Mutations in a nanobody against a DUF4440 domain-containing protein

Target, a DUF4440 domain-containing protein: MFGLGEGPFMNSERDRDAENEILEVERKFGEAMIRNDADAIGRFLSDDWIIIDPDGSVIDRSRFLAVIKSGALKHEEMDSEDIRVRTYANTATVTAVTHSRTQYLGKEFTTHERATDVFAKQYGQWQCVLTHLTTLMKTT

Starting nanobody, numbered sequentially along the chain: QLQLVESGGGLVQAGGSMRLSCAASGSFIFYIMGWHRQAPGKQRELVAAIDALEIYYDDSVKGRFTISRDNTKNTVYLQMNSLKVEDTAVYYCARKRYGSDSYEYWGQGTQVTVSS

A model of the two together, with the target as the first chain:
Amino acid sequence: MFGLGEGPFMNSERDRDAENEILEVERKFGEAMIRNDADAIGRFLSDDWIIIDPDGSVIDRSRFLAVIKSGALKHEEMDSEDIRVRTYANTATVTAVTHSRTQYLGKEFTTHERATDVFAKQYGQWQCVLTHLTTLMKTT
Amino acid sequence: QLQLVESGGGLVQAGGSMRLSCAASGSFIFYIMGWHRQAPGKQRELVAAIDALEIYYDDSVKGRFTISRDNTKNTVYLQMNSLKVEDTAVYYCARKRYGSDSYEYWGQGTQVTVSS
């Protein structure tokens, strides 16, 4: 047997490191959302990022951040569970079940959603390139 | 289910004012609310629209009509001043999502008649 016993196992530490890095990015991204800090949120987003809300609306980066900055949308509480990370070289996906309490145009509402964030590593940084939200029905 | 209910139409003399209201029963984040009108023998046209950040007016009504929103009542208003006979139409409240090509939800309409 010639000298090649380190194949797939050489990648497992890098995979764990990438997963840990993505989880930390996702946590900080969520904290910026709860603070309603548009500048901080924007640093996690690629220039071409979009969010697709449960009603199918496609909102681009500039409009999303402007709505946050104006105070028209305010996240008051947000927590996540069932967080799943998958990494594929310079790409990653994060899915989570989120519960949030939010105000939009002065009206409070709550959401229960499965959120998907797609990340790409560009210039040494993980940036979110897509967020997709799906409404979950409450279980009894 | 989303419902749109218009109120405030009627008869008014030219040069007068009138305020239309549209109450929405449901909410969608990032939706666009629009007032449209259809005059006899003409196609329905967008008159004004509002979302959280931007307001649109058709050139025929700029400076005379004002669209506004009461966030606590989920209600959209159209204040119509300096009314002209040409403003006579059925006025419709409508709502669409961002990224949609068309308005998805429509009210029943309210008649506005401007007499000379």

All structures and binding effects described here were computed, not measured.

1. Changing binder Ile29 to Val, Leu53 to Trp, Arg97 to Ser and Tyr98 to Thr was predicted to leave the nanobody binding less tightly than the starting design. Ile29 had rested against target Tyr104 and Phe109, Leu53 against the target helix bearing Arg63, Ala66 and Val67, Arg97 against target Asp55, and Tyr98 against Arg63. The mutant could not be placed reliably, but shortening three contacting side chains while enlarging another may have spoiled the fit. The starting design remained the current lead.

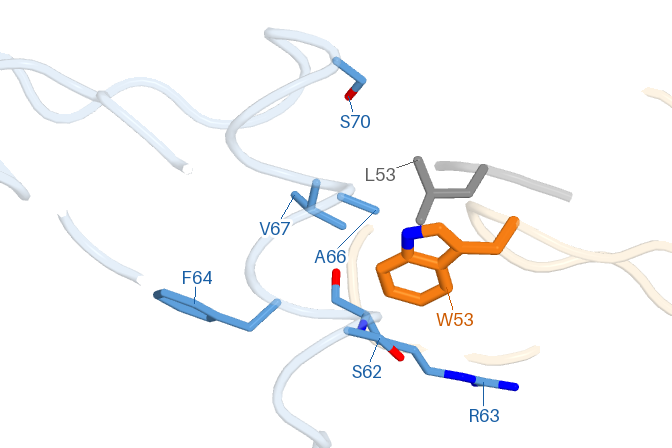
Leu53 to Trp, with the old side chain gray, the new one orange, and target residues including Arg63, Ala66 and Val67 blue. Each close-up shows one of several predicted models, with close polar atoms joined by dashes; the discussion ignores those that don't recur across predictions.

2. The modelled effect of Ile29 to Arg, Phe30 to Leu, Tyr31 to Met and Leu53 to Trp was reduced target engagement relative to the current lead. In the binder's CDR1, Phe30 had occupied a hydrophobic patch formed by target Ile59, Phe64, Val67 and Leu73, while Tyr31 had no stable partner. No dependable structure emerged, though losing the Phe30 ring and putting a charge beside it plausibly suited that patch poorly.

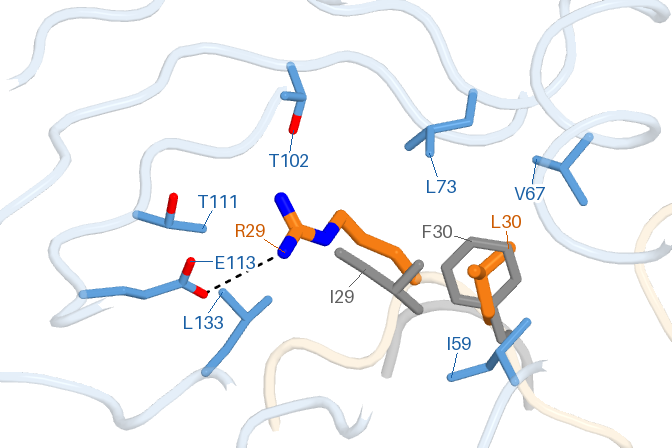
Phe30 to Leu and Ile29 to Arg, with target Ile59, Val67 and Leu73.

3. Carrying Ala52 to Thr and Leu53 to Arg, the nanobody was predicted to be a weaker binder than the current lead. These CDR2 residues had touched target Tyr104 and the Arg63 helix, respectively. An arginine at binder position 53 might have repelled target Arg63, the salt-bridge partner of binder Asp51, but the mutant's contacts were uncertain.

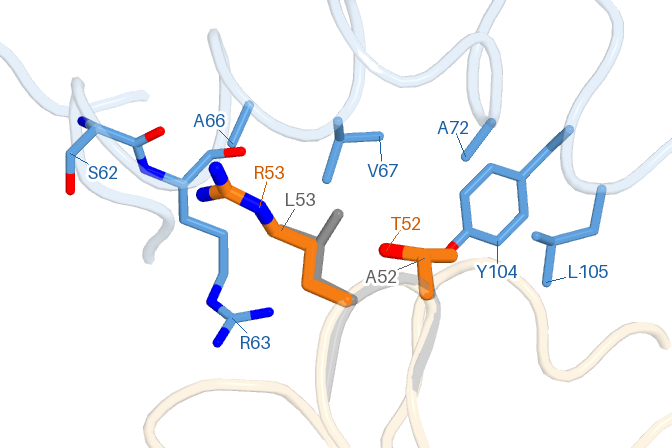
Leu53 to Arg and Ala52 to Thr, overlaid on the earlier design's pose, with target Arg63, Val67 and Tyr104.

4. The mutant combining binder Tyr31 to Arg and Glu104 to Asp outperformed the current lead in predicted binding. Where the tyrosine had made no lasting contact, Arg31 formed salt bridges with target Asp53 and Asp55 and a hydrogen bond to Ser57. A long, positive side chain suited this acidic spot and was the likelier cause, since binder position 104 had no steady contact before or after, but neither mutation was tested alone. Both were carried forward.

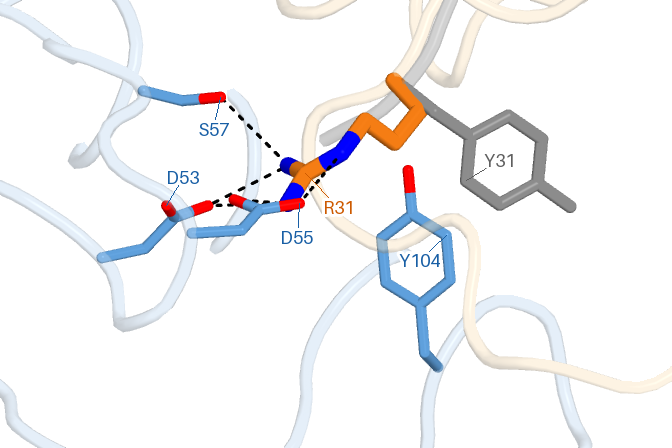
Tyr31 to Arg, with target Asp53, Asp55, Ser57 and Tyr104.

5. Per the model, Ile29 to Thr with Arg97 to Gly greatly lowered affinity. Binder Ile29 had lain against the rings of target Tyr104 and Phe109, while Arg97 had hydrogen-bonded to the target Asp55 backbone and touched Ser57. The new arrangement was unresolved. Threonine offers less nonpolar surface to aromatic rings, and glycine may have loosened CDR3.

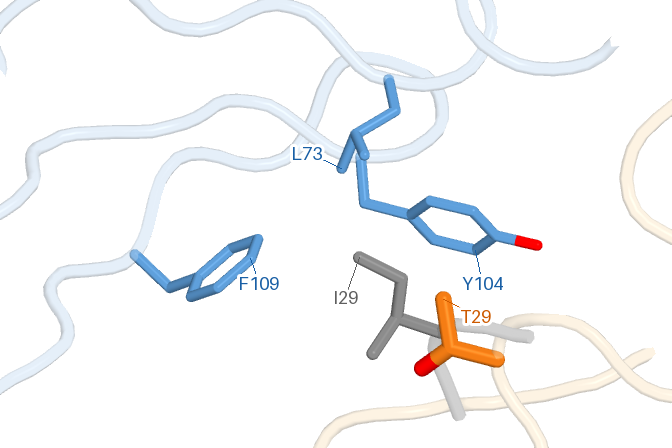
Ile29 to Thr, with target Leu73, Tyr104 and Phe109.

6. Together, Phe28 to Met, Phe30 to Ile, Ala52 to Val and Arg97 to Tyr weakened predicted binding. Binder Phe28 and Ala52 had only grazed the target, whereas Phe30 had covered the hydrophobic patch and Arg97 had bonded to the target Asp55 backbone. A branched isoleucine may have been a poor substitute for the flat ring, but without a trustworthy structure the cause stayed open.

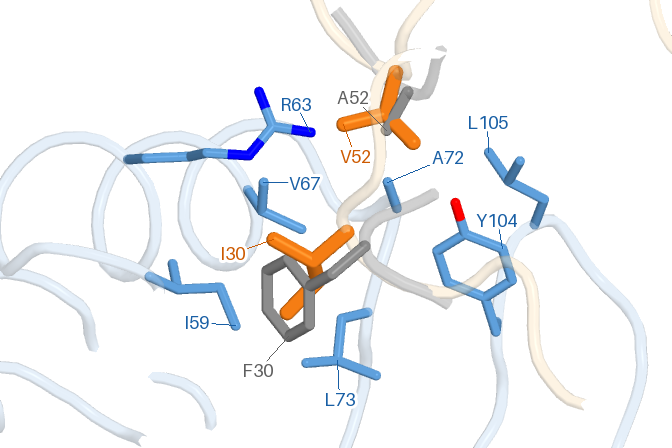
Phe30 to Ile and Ala52 to Val, with target Ile59, Val67, Leu73 and Tyr104.

7. Changing Arg31 to Asn, Ala52 to Arg, Arg97 to Trp and Tyr98 to Leu was expected to leave the nanobody binding far less tightly. Short, neutral asparagine could not reproduce the salt bridges from binder Arg31 to target Asp53 and Asp55, and leucine removed the ring that had leaned on target Arg63. Either loss could have contributed, although the mutant's position on the target was unclear.

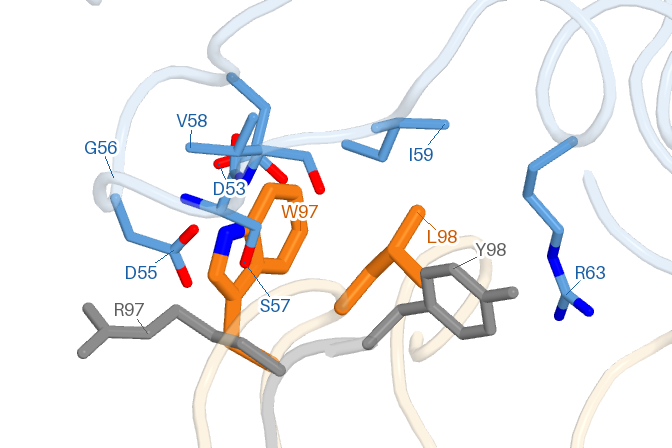
Tyr98 to Leu and Arg97 to Trp, overlaid on the earlier design's pose, with target Asp55, Ser57, Ile59 and Arg63.

8. The computed effect of Arg97 to Pro was improved target engagement relative to the current lead. Proline gave up the arginine's hydrogen bond and packing at target Asp55 but stayed against Ser57, and the neighbouring binder Tyr98 gained contact with target Ile59. Because proline restricts the backbone, it may have held CDR3 in a shape that presented Tyr98 better to the target strand. This mutant became the current lead.

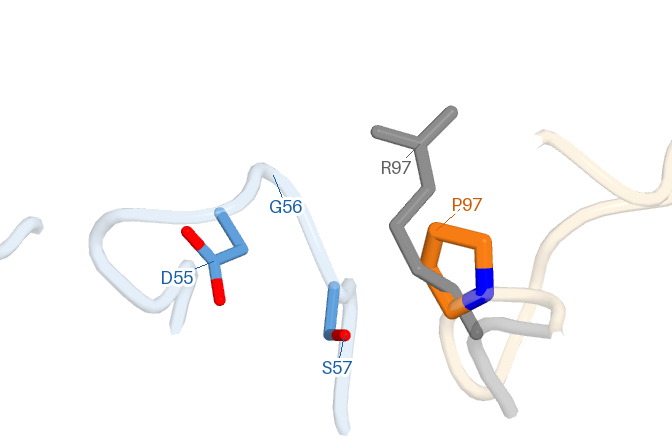
Arg97 to Pro, with target Asp55, Gly56 and Ser57.

9. Carrying Phe30 to Tyr and Leu53 to Gly, the nanobody was modelled as a much weaker binder than the current lead. Tyrosine added a hydroxyl to a ring that had sat among target Ile59, Phe64, Val67 and Leu73, and glycine removed the side chain covering target Ala66 and its helical neighbours. Burying a polar group and losing packing were both plausible costs, with no firm structure to separate them.

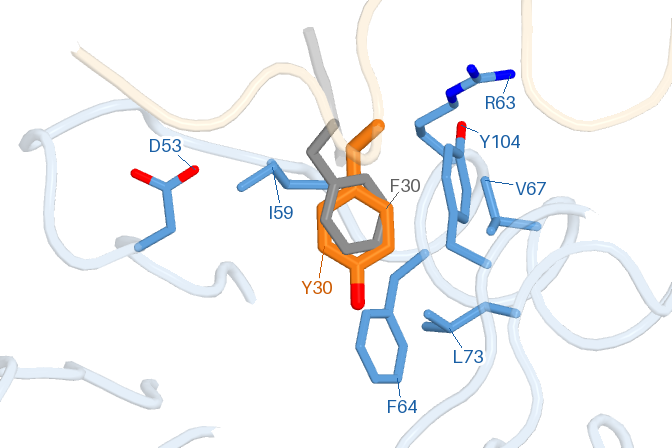
Phe30 to Tyr, with target Ile59, Phe64, Val67 and Leu73.

10. The set Ile29 to Trp, Arg31 to Asn, Pro97 to Phe and Tyr98 to Lys fell far short of the current lead in predicted binding. Binder Tyr98 had paired its backbone with target Val58, lain against Ile59 and Arg63, and hydrogen-bonded to Arg63. Lysine there may have brought like charges together, while Asn31 forfeited the salt bridge to target Asp55. The new contacts could not be established.

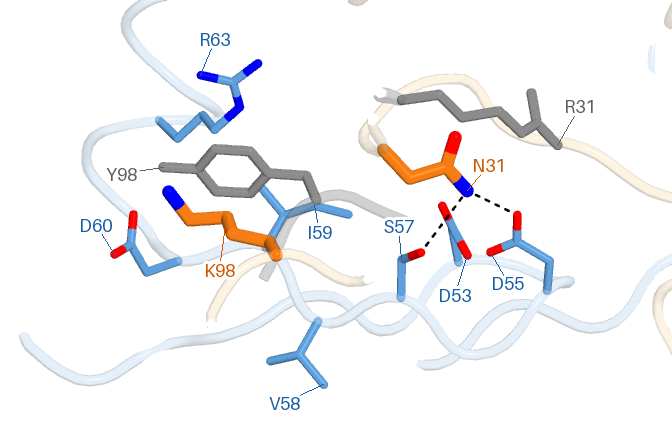
Tyr98 to Lys and Arg31 to Asn, with target Asp55, Val58, Ile59 and Arg63.

11. Per the model, Phe28 to Tyr, Arg31 to Leu, Asp51 to Thr and Tyr98 to Phe sharply lowered affinity. The mutations removed the binder's side of the charge pairs joining Arg31 to target Asp55 and Asp51 to target Arg63, along with the Tyr98 hydroxyl. Lost charge complementarity was a reasonable inference, although the complex was too uncertain to confirm it.

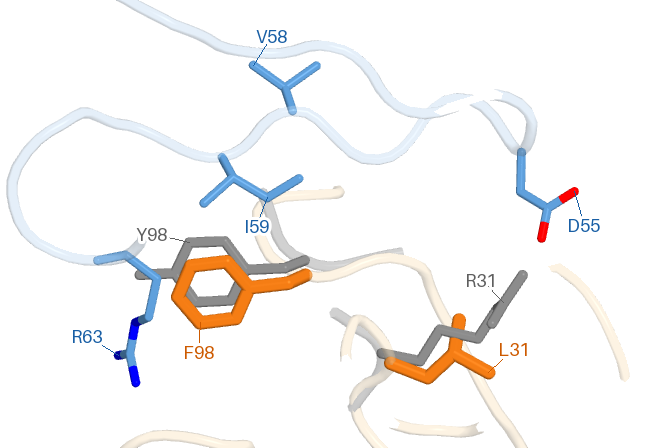
Tyr98 to Phe and Arg31 to Leu, overlaid on the earlier design's pose, with target Asp55, Val58, Ile59 and Arg63.

12. Arg31 to Gly with Gly99 to Ser greatly weakened predicted binding. Binder Arg31 again lost the side chain that had paired with target Asp55. Gly99 had merely brushed target Val58, but glycine permits backbone angles that serine disfavours, so CDR3 might also have been distorted. No reliable binding mode was available to distinguish these explanations.

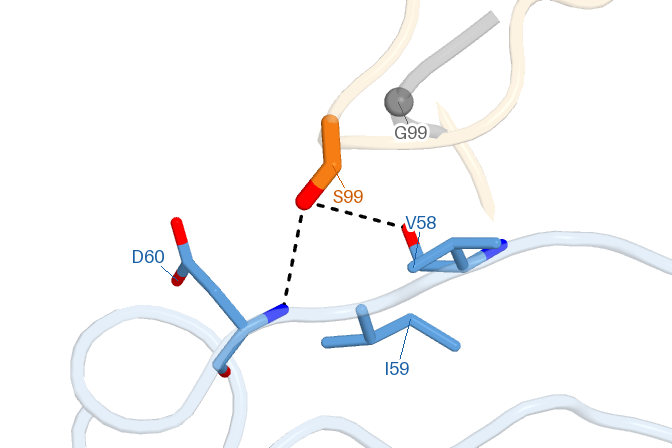
Gly99 to Ser, with target Val58, Ile59 and Asp60.

13. Changing Ala52 to Phe and Pro97 to Asn was predicted to leave the nanobody binding much less tightly. The small binder Ala52 had been tucked against target Tyr104, and Pro97 against Ser57. There may have been too little room for a phenyl ring, and asparagine lacked proline's backbone restraint, but the mutant's geometry remained undetermined.

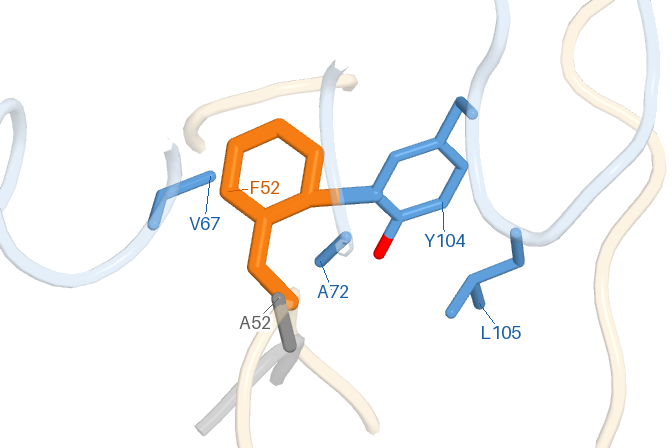
Ala52 to Phe, with target Val67, Ala72, Tyr104 and Leu105.

14. The modelled effect of Leu53 to Asp and Pro97 to Ala was greatly reduced target engagement relative to the current lead. Aspartate might seem a natural partner for target Arg63, but binder Leu53 had also covered the nonpolar target residues Ala66 and Val67, where a carboxylate would shed water with little compensation. That reading lacked a dependable structure, and losing the proline could also have mattered.

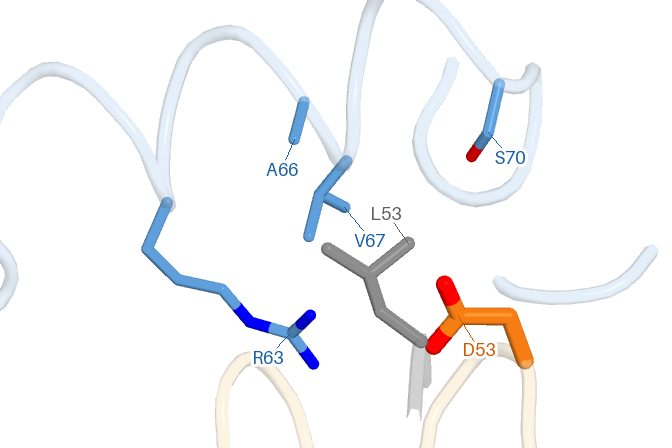
Leu53 to Asp, with target Arg63, Ala66, Val67 and Ser70.

15. Carrying Phe30 to Leu and Ala52 to Arg, the nanobody was expected to be a far weaker binder than the current lead. Leucine may have underfilled the patch around target Ile59 and Leu73, while arginine placed a long, charged chain where a methyl group had met target Tyr104. The mutant had no well-defined placement, and neither mutation could be blamed alone.

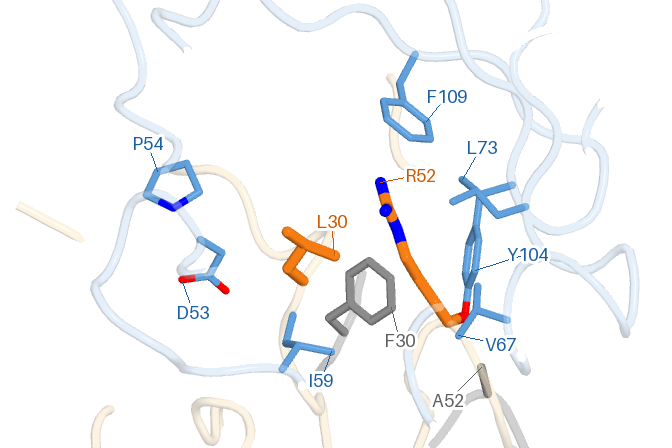
Phe30 to Leu and Ala52 to Arg, with target Ile59, Val67, Leu73 and Tyr104.

16. The set Ile32 to Thr, Met33 to Asp, Pro97 to Arg and Tyr98 to Trp far outperformed the current lead in predicted binding. Binder Trp98 kept the backbone hydrogen bond to target Val58 and the packing against Ile59 and Arg63, and its larger ring also reached Val67. Arg97 lay against target Gly56 and Ser57. In CDR1, Phe30 left target Phe64, Val67 and Leu73, while Phe28 gained Tyr104, Leu105 and Lys107. The indole may have driven this rearrangement, but it was not tested alone, and binder positions 32 and 33, which had no steady target contact before or after, could have reshaped CDR1. All four mutations were carried forward.

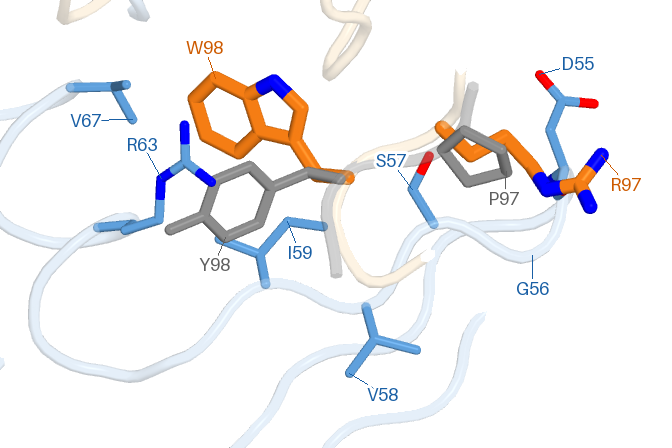
Tyr98 to Trp and Pro97 to Arg, with target Gly56, Ser57, Val58, Ile59, Arg63 and Val67.

17. Per the model, Phe30 to Tyr with Arg31 to Asn lowered affinity substantially. Binder Tyr30 still met target Ile59 and Tyr104 and added Asp53, but lost the backbone hydrogen bond to Ser57. Asn31 only skimmed target Tyr104, where arginine had bonded to Asp55 and Ser57, and binder Phe28 lost its packing on target Tyr104, Leu105 and Lys107. The pattern suggested that those polar bonds had helped seat CDR1 as a whole.

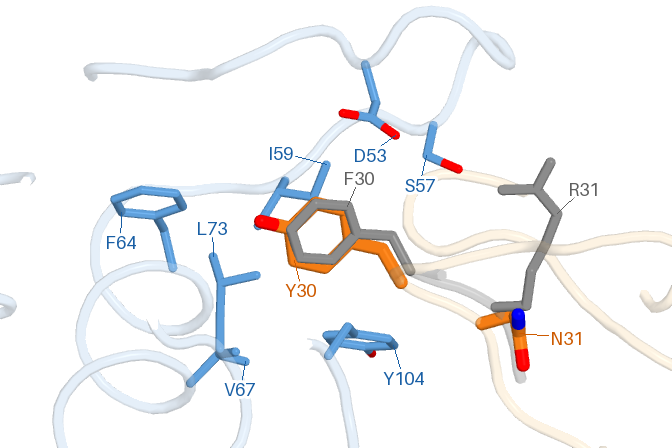
Phe30 to Tyr and Arg31 to Asn, with target Asp53, Ser57, Ile59 and Tyr104.

18. Phe30 to Leu with Trp98 to Leu greatly weakened computed binding. Binder Leu98 kept only target Arg63, losing Ile59, Val67 and the backbone bond to Val58. Leu30 retained target Ile59 and Tyr104 and added Val67, but no longer bonded to Ser57. Binder Asp51 and Leu53 also parted from target Arg63, and Arg97 from Gly56. New contacts from binder Arg31 to target Asp53 and from Ala52 to target Tyr104 apparently did not compensate, suggesting that ring size and shape mattered beyond hydrophobicity. The current lead was retained.

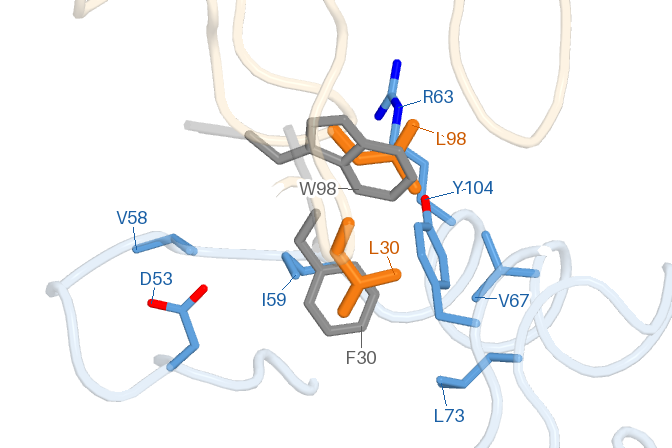
Phe30 to Leu and Trp98 to Leu, with target Val58, Ile59, Arg63, Val67 and Tyr104.

The best design overall was mutant 16, which had a confidently modelled interface and was predicted to bind far better than the starting nanobody. It carried Tyr31 to Arg, Ile32 to Thr, Met33 to Asp, Tyr98 to Trp and Glu104 to Asp, with position 97 back at its original arginine.

Final nanobody: QLQLVESGGGLVQAGGSMRLSCAASGSFIFRTDGWHRQAPGKQRELVAAIDALEIYYDDSVKGRFTISRDNTKNTVYLQMNSLKVEDTAVYYCARKRWGSDSYDYWGQGTQVTVSS

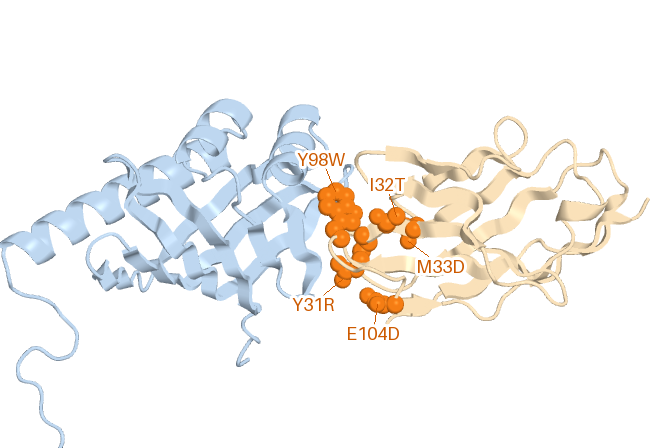
The whole final complex, with the target pale blue, the binder pale orange, and side chains that differ from the start as orange spheres.

The predictions favoured a binder that covered this target's nonpolar surface with aromatic rings and matched the charges around it. In CDR3, that meant a large aromatic at position 98, with tryptophan in the best design spanning target Ile59, Arg63 and Val67 while its backbone paired with Val58. Beside it, proline at 97 was preferred to arginine when 98 was tyrosine, but was never tried with tryptophan. In CDR1, the favoured residues were the hydrophobic Phe28, Ile29 and Phe30 around target Tyr104, followed by a positive Arg31 facing target Asp55 and Ser57. In CDR2, they were a small Ala52, a nonpolar Leu53 on the target helix, and the acidic Asp51 and Glu54 paired with target Arg63. Framework Asn71 added a hydrogen bond to the target Leu105 backbone.

The predictions disfavoured mutants that removed the charge at binder position 31 or 51, replaced Ile29 or Phe30, enlarged Ala52, made position 53 charged, tiny or very bulky, or put a nonaromatic residue at 98. Each of those mutations came with others, so these cautions applied more firmly to the combinations than to any single residue.